# Designing a nanobody against an AtuA-like protein

The target is a bacterial AtuA-like ferredoxin-fold domain-containing protein.

Target sequence: MKIKLIDIAHGRSGDKGDAANVGIIAYDDAGYDIIKKHLTTERVKEHFKGICFGIIERYELPNLRALNFILNNTLGGGGTVSLKHDAQGKTLAAALLRMEIEV

Starting nanobody, numbered sequentially along the chain: EVQLVESGGGLVQPGGSLRLSCAASGFTFSDYVMAWYRQAPGKGRELVAGIFNFGATLYADSVKGRFTISRDNAKNTLYLQMNSLRPEDTAVYYCAAEGGFPGGSGAGVHWGQGTLVTVSS

A model of the two together, with the target as the first chain:
Amino acid sequence: MKIKLIDIAHGRSGDKGDAANVGIIAYDDAGYDIIKKHLTTERVKEHFKGICFGIIERYELPNLRALNFILNNTLGGGGTVSLKHDAQGKTLAAALLRMEIEV
Amino acid sequence: EVQLVESGGGLVQPGGSLRLSCAASGFTFSDYVMAWYRQAPGKGRELVAGIFNFGATLYADSVKGRFTISRDNAKNTLYLQMNSLRPEDTAVYYCAAEGGFPGGSGAGVHWGQGTLVTVSS
């Protein structure tokens, strides 16, 4: 059974230094259990193939039902590129939320 | 030594406003996801609002539109502006530093001592 990430979570993204940050926040405990199990750094790396060239770090924030991803060496994570994505209404968080998860 | 010291609690009438502050020391404040939690008598601690190290915010549904979380990284201070307060907002409010970033440890959550907010006539 496939579900869309956007149906179980919302997201925020932004810059910190030369990296992009993406926070994915589940709506409830069930959604958090799904993203914790299935939303791996490997899945995120493949999703952003051609955009993120560095390592992806994942940090769990269980009290917030959230995952915080650091996308190192990312076209959307540094300076002018990040502003272009925001100015066009497209964000890395919105892009990640399009992922489908097989549960 | 990690310290989180809340202030700004007190007694307020329904519909009133309060601003809570949390002074932080002993860690690199700008690297941490910060949050406010609350615990009403006889109830569990619940998330009120969170703010990521990169500035994005999230809110419990019960406080959306009424409460605003913010941070001042230059002053190492977390804030919660609480407007349109209701009796059900009565609780001890806790400042929390959540781990899980570069520069933050994988060690657990750091908590403040709490500040009491009472909303009553």

All structures and binding outcomes here are computed predictions, not measurements.

## The CDR1 and CDR3 loops

The first candidate carries S30F in CDR1, where serine only grazes target K16. Predicted binding is essentially unchanged, so the starting design remains the current lead. F30 finds no steady partner, suggesting that the ring adds little to the interface, although some contacts shift elsewhere.

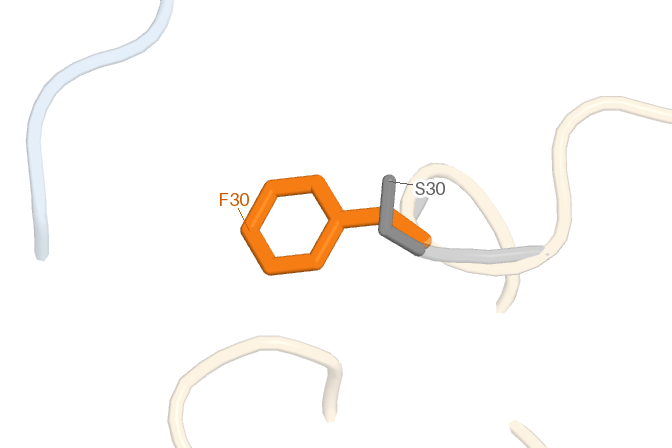
S30F, with the old binder overlaid on the new pose: the old side chain is gray, the new one orange, and no target residue (blue in other close-ups) is near enough to draw. Each close-up shows one of several predicted models, with close polar atoms joined by dashes; only those that persist from model to model count as bonds in the text.

In CDR3, F101R replaces a ring that rests against target N68. The candidate ranks about the same and is set aside. R101 forms a salt bridge with target E57, and binder E98 now meets target L61 and N63. These gains may simply offset the lost aromatic packing.

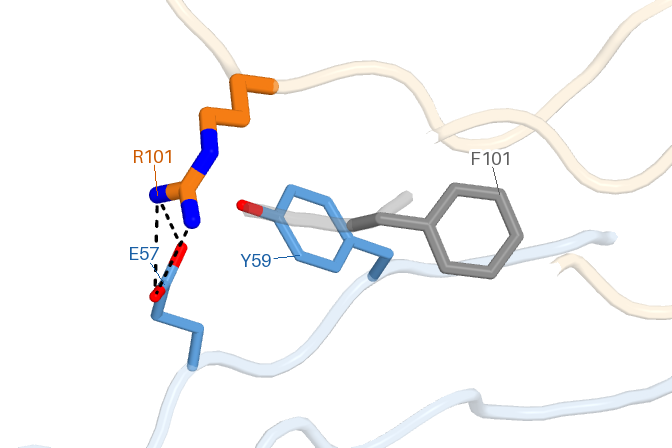
F101R near target E57 and Y59, with the old binder overlaid on the new pose.

## CDR2 and the target's strands

N53K lengthens a side chain that lightly touches target K16, N21 and N68. Predicted binding is weaker, and the swap is dropped. The binder cannot be placed reliably, so repulsion between the new lysine and target K16 is only a possible explanation.

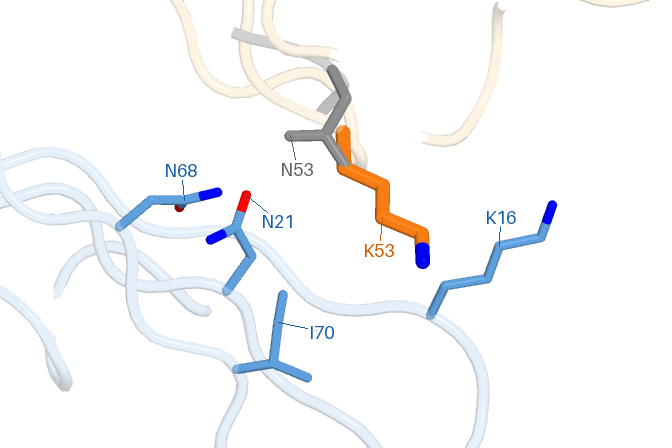
N53K beside target K16, N21, N68 and I70.

F52W enlarges a ring nestled among target G23, I25, L61 and N68. Expected affinity is about the same, and phenylalanine stays. Tryptophan keeps the packing against I25 and hydrogen-bonds to N68, perhaps compensating for the packing it gives up.

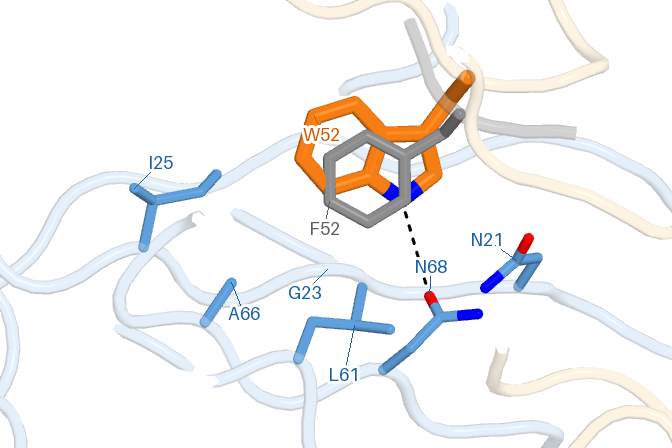
F52W among target G23, I25, L61 and N68.

L58D puts a carboxylate where leucine leans on target I25. This is predicted to impair binding and is not retained. D58 merely brushes target L64 and R65. A short, charged side chain is probably a poor cover for the hydrophobic I25.

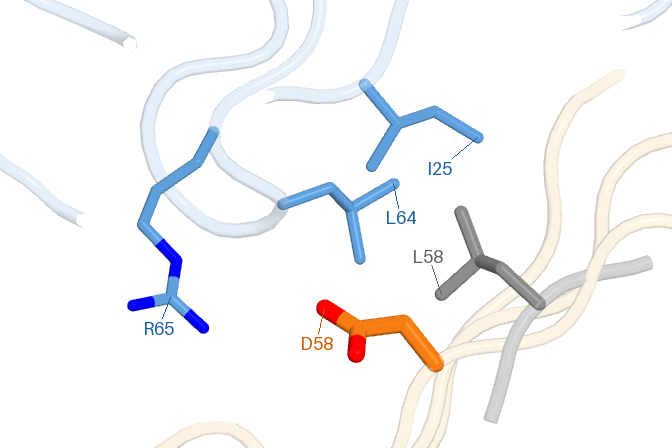
L58D with target I25, L64 and R65.

## Around target L61 and R12

V33T introduces a hydroxyl into CDR1, where valine contacts target L61. Predicted binding is improved, and this candidate becomes the current lead. Threonine has a similar branched shape and still contacts L61, so the contacts do not explain the gain.

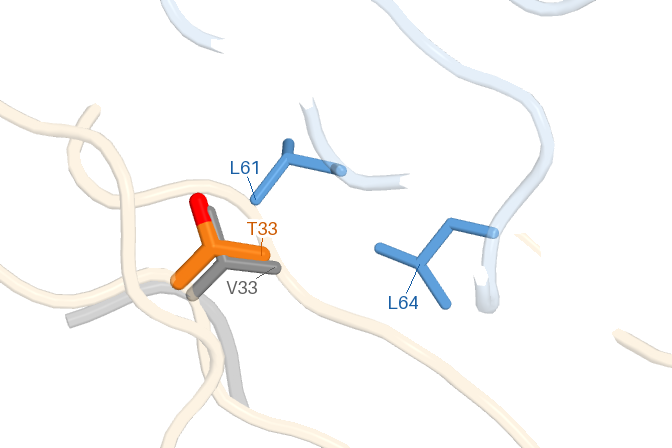
V33T beside target L61 and L64.

The next candidate combines F54H and P102E. Binder F54 lies across target R12, S13, G14 and N21, while P102 in CDR3 sits against target Y59 and I70. The pair ranks far worse and is discarded. The modelled complex is uncertain. Histidine may pack less well, or glutamate may repel nearby target E57, but the effects cannot be separated.

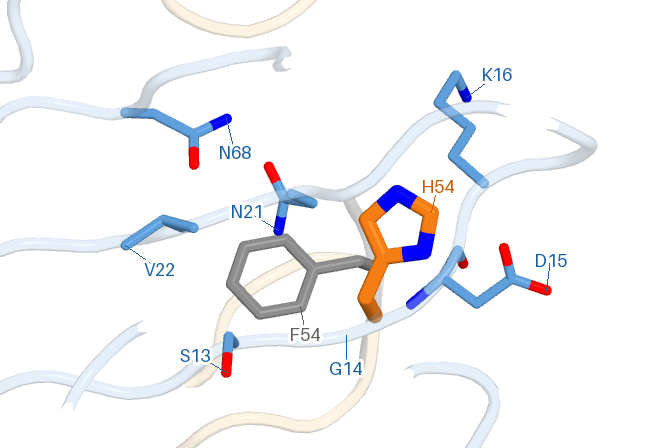
F54H amid target S13, G14, K16 and N21.

A56K replaces a small CDR2 side chain touching target R12. Predicted binding is sharply reduced, so alanine stays. No dependable binding arrangement emerges, plausibly because a long, positive lysine crowds and repels the arginine.

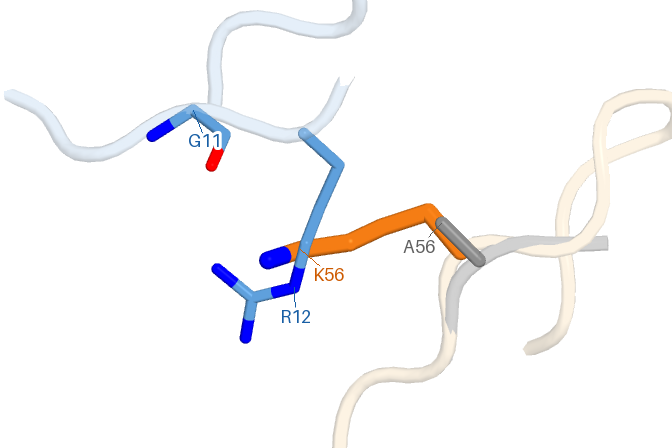
A56K overlaid on the earlier pose, near target G11 and R12.

F52D exchanges the ring contacting target G23, I25, L61 and N68 for a small acid. The swap is expected to reduce affinity greatly and is rejected. The binder's position is unresolved, but aspartate would probably leave this largely nonpolar patch unfilled while burying a charge.

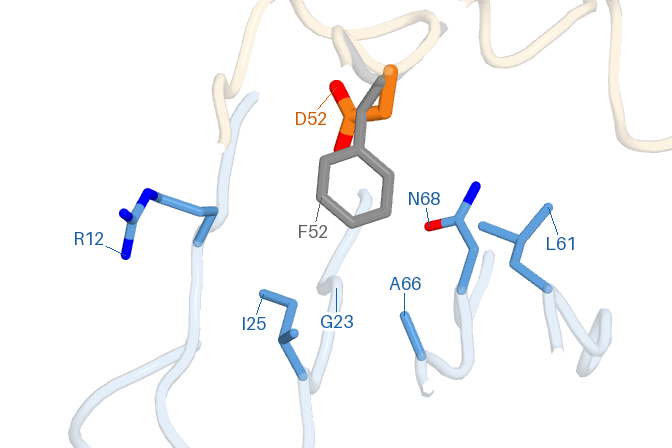
F52D overlaid on the earlier pose, among target G23, I25, L61 and N68.

## Along the target strand from R12 to K16

In the current lead, binder S30 makes a backbone hydrogen bond to target K16, and S30G removes its side chain. Predicted binding holds steady, and serine is retained. Glycine only skims K16, which suggests that this bond contributes little.

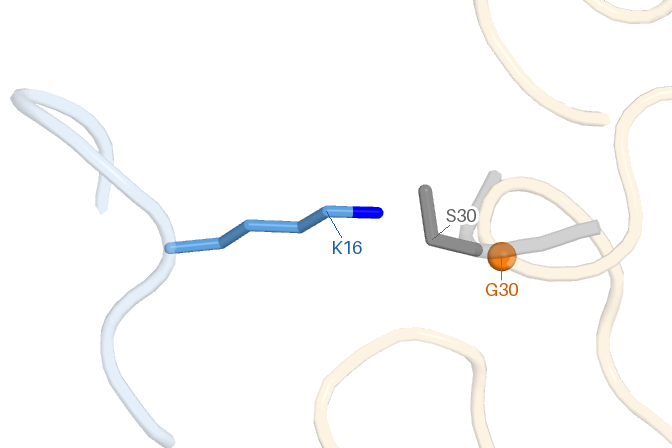
S30G next to target K16.

F54Q substitutes a flexible amide for the ring covering target R12, S13, G14 and N21. Predicted binding is much weaker, and the current lead stands. Glutamine touches R12 and S13 and forms backbone-mediated hydrogen bonds with R12, but no longer covers G14 or N21.

Elsewhere, binder S30 and T57 lose their backbone hydrogen bonds to target K16 and R12, respectively. Binder F52 shifts its packing, and N53 gains a hydrogen bond to target N21. The new polar contacts apparently cannot replace a broad ring lying on the strand.

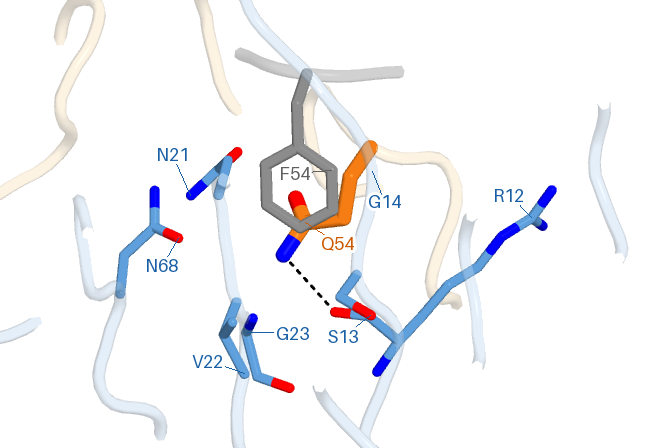
F54Q against target R12, S13, G14 and N21.

## CDR3 and the neighboring loops

G99A adds a methyl group to a CDR3 residue in glancing contact with target E60 and L61. The candidate ranks far worse and is dropped. Its placement on the target is unreliable. The loop may need a backbone shape that favors glycine, or there may be no room for a side chain.

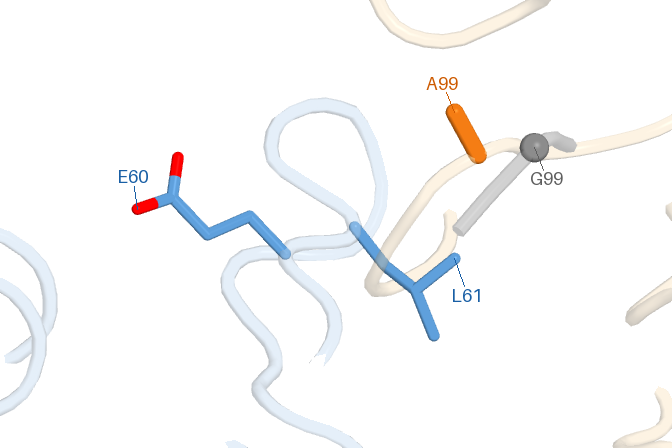
G99A overlaid on the earlier pose, beside target E60 and L61.

S30T and P102L together alter the serine bonded to target K16 and the proline resting on target Y59 and I70. They are predicted to impair binding severely, and neither is kept. The model yields no trustworthy contacts. Since position 30 tolerates both phenylalanine and glycine, leucine at 102 is the likelier cause, though neither swap is tested alone.

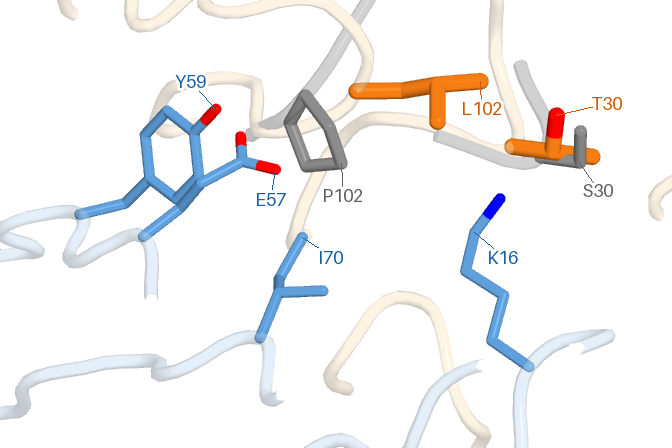
P102L and S30T with target K16, E57, Y59 and I70.

Another pairing, A56G with P102R, removes the methyl touching target R12 and replaces the proline on target Y59 and I70. This is expected to enhance affinity, and both swaps join T33 in the current lead. G56 scarcely reaches R12, while R102 lies against target Y59 and E57 and forms a salt bridge with the latter. Binder F52 also gains contact with target A66.

Arginine plausibly suits this site because its long side chain can pack along tyrosine while its charged tip reaches glutamate. However, glycine may also help CDR2 settle, so the credit belongs to the pair.

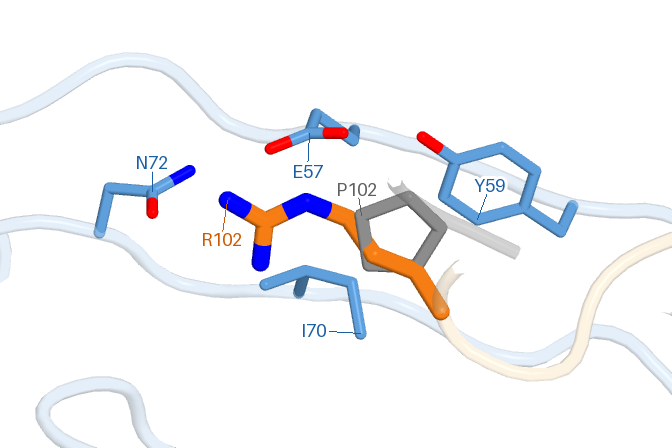
P102R with target E57, Y59, I70 and N72.

The next candidate makes N53L, removing an amide now hydrogen-bonded to target N68, and R102P, removing the arginine on target E57 and Y59. Predicted binding is greatly reduced, so both are rejected. The binder has no well-defined position. Losing both the hydrogen bond and the salt bridge could account for this, in unknown proportions.

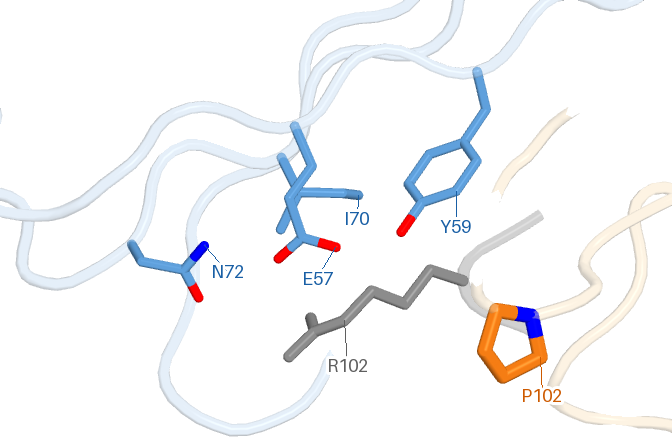
R102P overlaid on the earlier pose, near target E57, Y59 and I70.

## The patch around target L64 and the CDR1 edge

F52N places a neutral amide where the ring meets target G23, I25, L61, A66 and N68. It ranks far worse and is discarded. As with aspartate, no convincing complex emerges. Because asparagine is uncharged and tryptophan is tolerated, the likely requirement is a large hydrophobic surface, beyond simply avoiding charge.

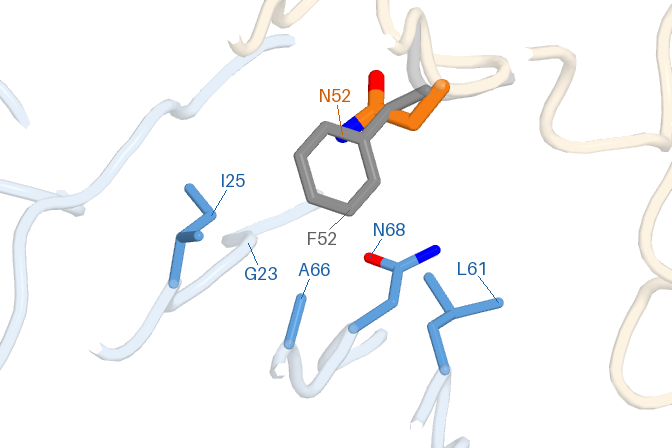
F52N overlaid on the earlier pose, among target G23, I25, L61, A66 and N68.

A35L enlarges a CDR1 residue that just reaches target L64. Predicted binding is weaker, and alanine is kept. Leucine does press against L64, and other contacts appear, including a hydrogen bond from binder Y37 to the backbone of target N63. Yet binder F52 loses target A66 and N68, and binder E98 loses L64. The extra bulk seems to disturb its neighbors' fit.

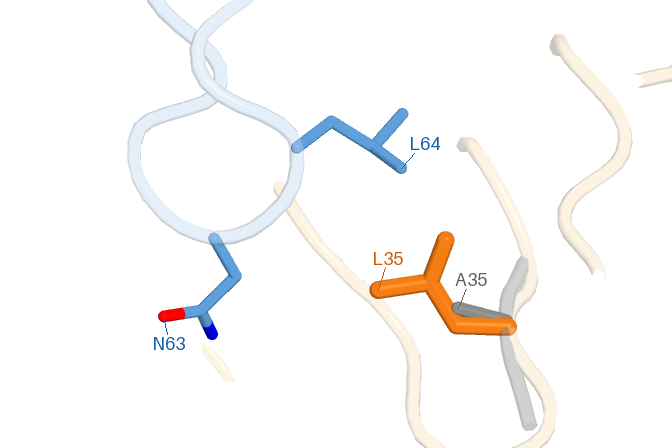
A35L beside target N63 and L64.

S30R brings a long, positive side chain to the position whose backbone bonds to target K16. Predicted binding is effectively unchanged, leaving the current lead in place. The hydrogen bond persists, as is reasonable for a contact made by the main chain.

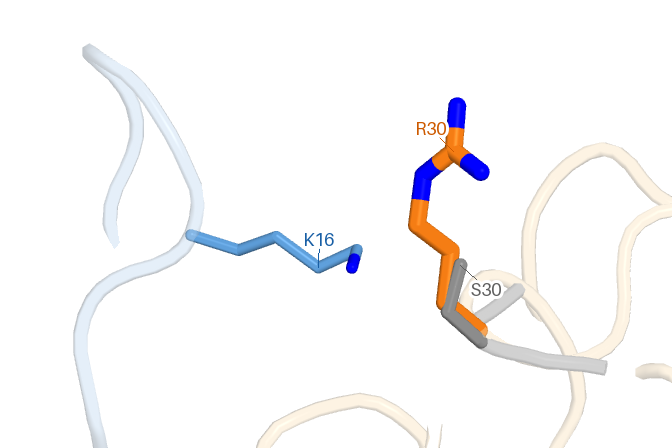
S30R next to target K16.

## The whole interface

The best design carries V33T, A56G and P102R. It ranks far better than the starting nanobody, and its interface is predicted with moderate confidence.

Final sequence: EVQLVESGGGLVQPGGSLRLSCAASGFTFSDYTMAWYRQAPGKGRELVAGIFNFGGTLYADSVKGRFTISRDNAKNTLYLQMNSLRPEDTAVYYCAAEGGFRGGSGAGVHWGQGTLVTVSS

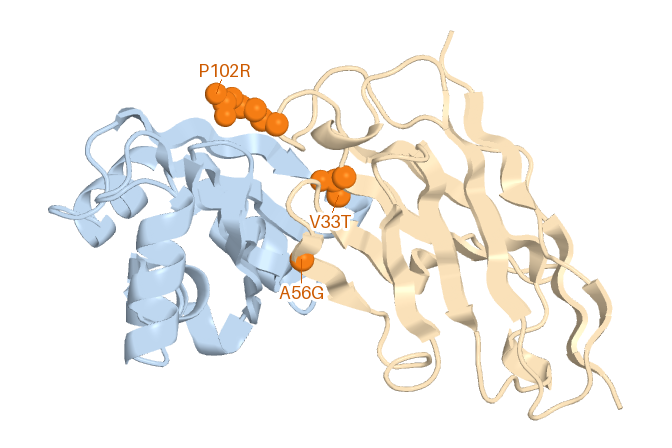
The final complex, with the target pale blue, the binder pale orange and side chains that differ from the start as orange spheres.

Against this target, the predictions favor a hydrophobic core built from CDR2. Binder position 52 needs a large aromatic side chain over target I25 and its neighbors. Phenylalanine suits position 54, against target R12 to G14 and N21, and leucine suits 58, against target I25 and L64.

Around that core, the favored design has threonine at 33 on target L61, asparagine at 53 bonded to target N68, and arginine at 102 on target E57 and Y59, paired with glycine at 56. It also holds a salt bridge from binder D31 to target K16 and a hydrogen bond from binder E98 to target N63, although no swap tests either residue.

The predictions argue against small polar residues at binder position 52, glutamine at 54, aspartate at 58, lysine at 53 or 56 near the target's positive side chains, and added bulk at 35 or 99. Position 30 accepts very different side chains, with no predicted gain from any tried alone.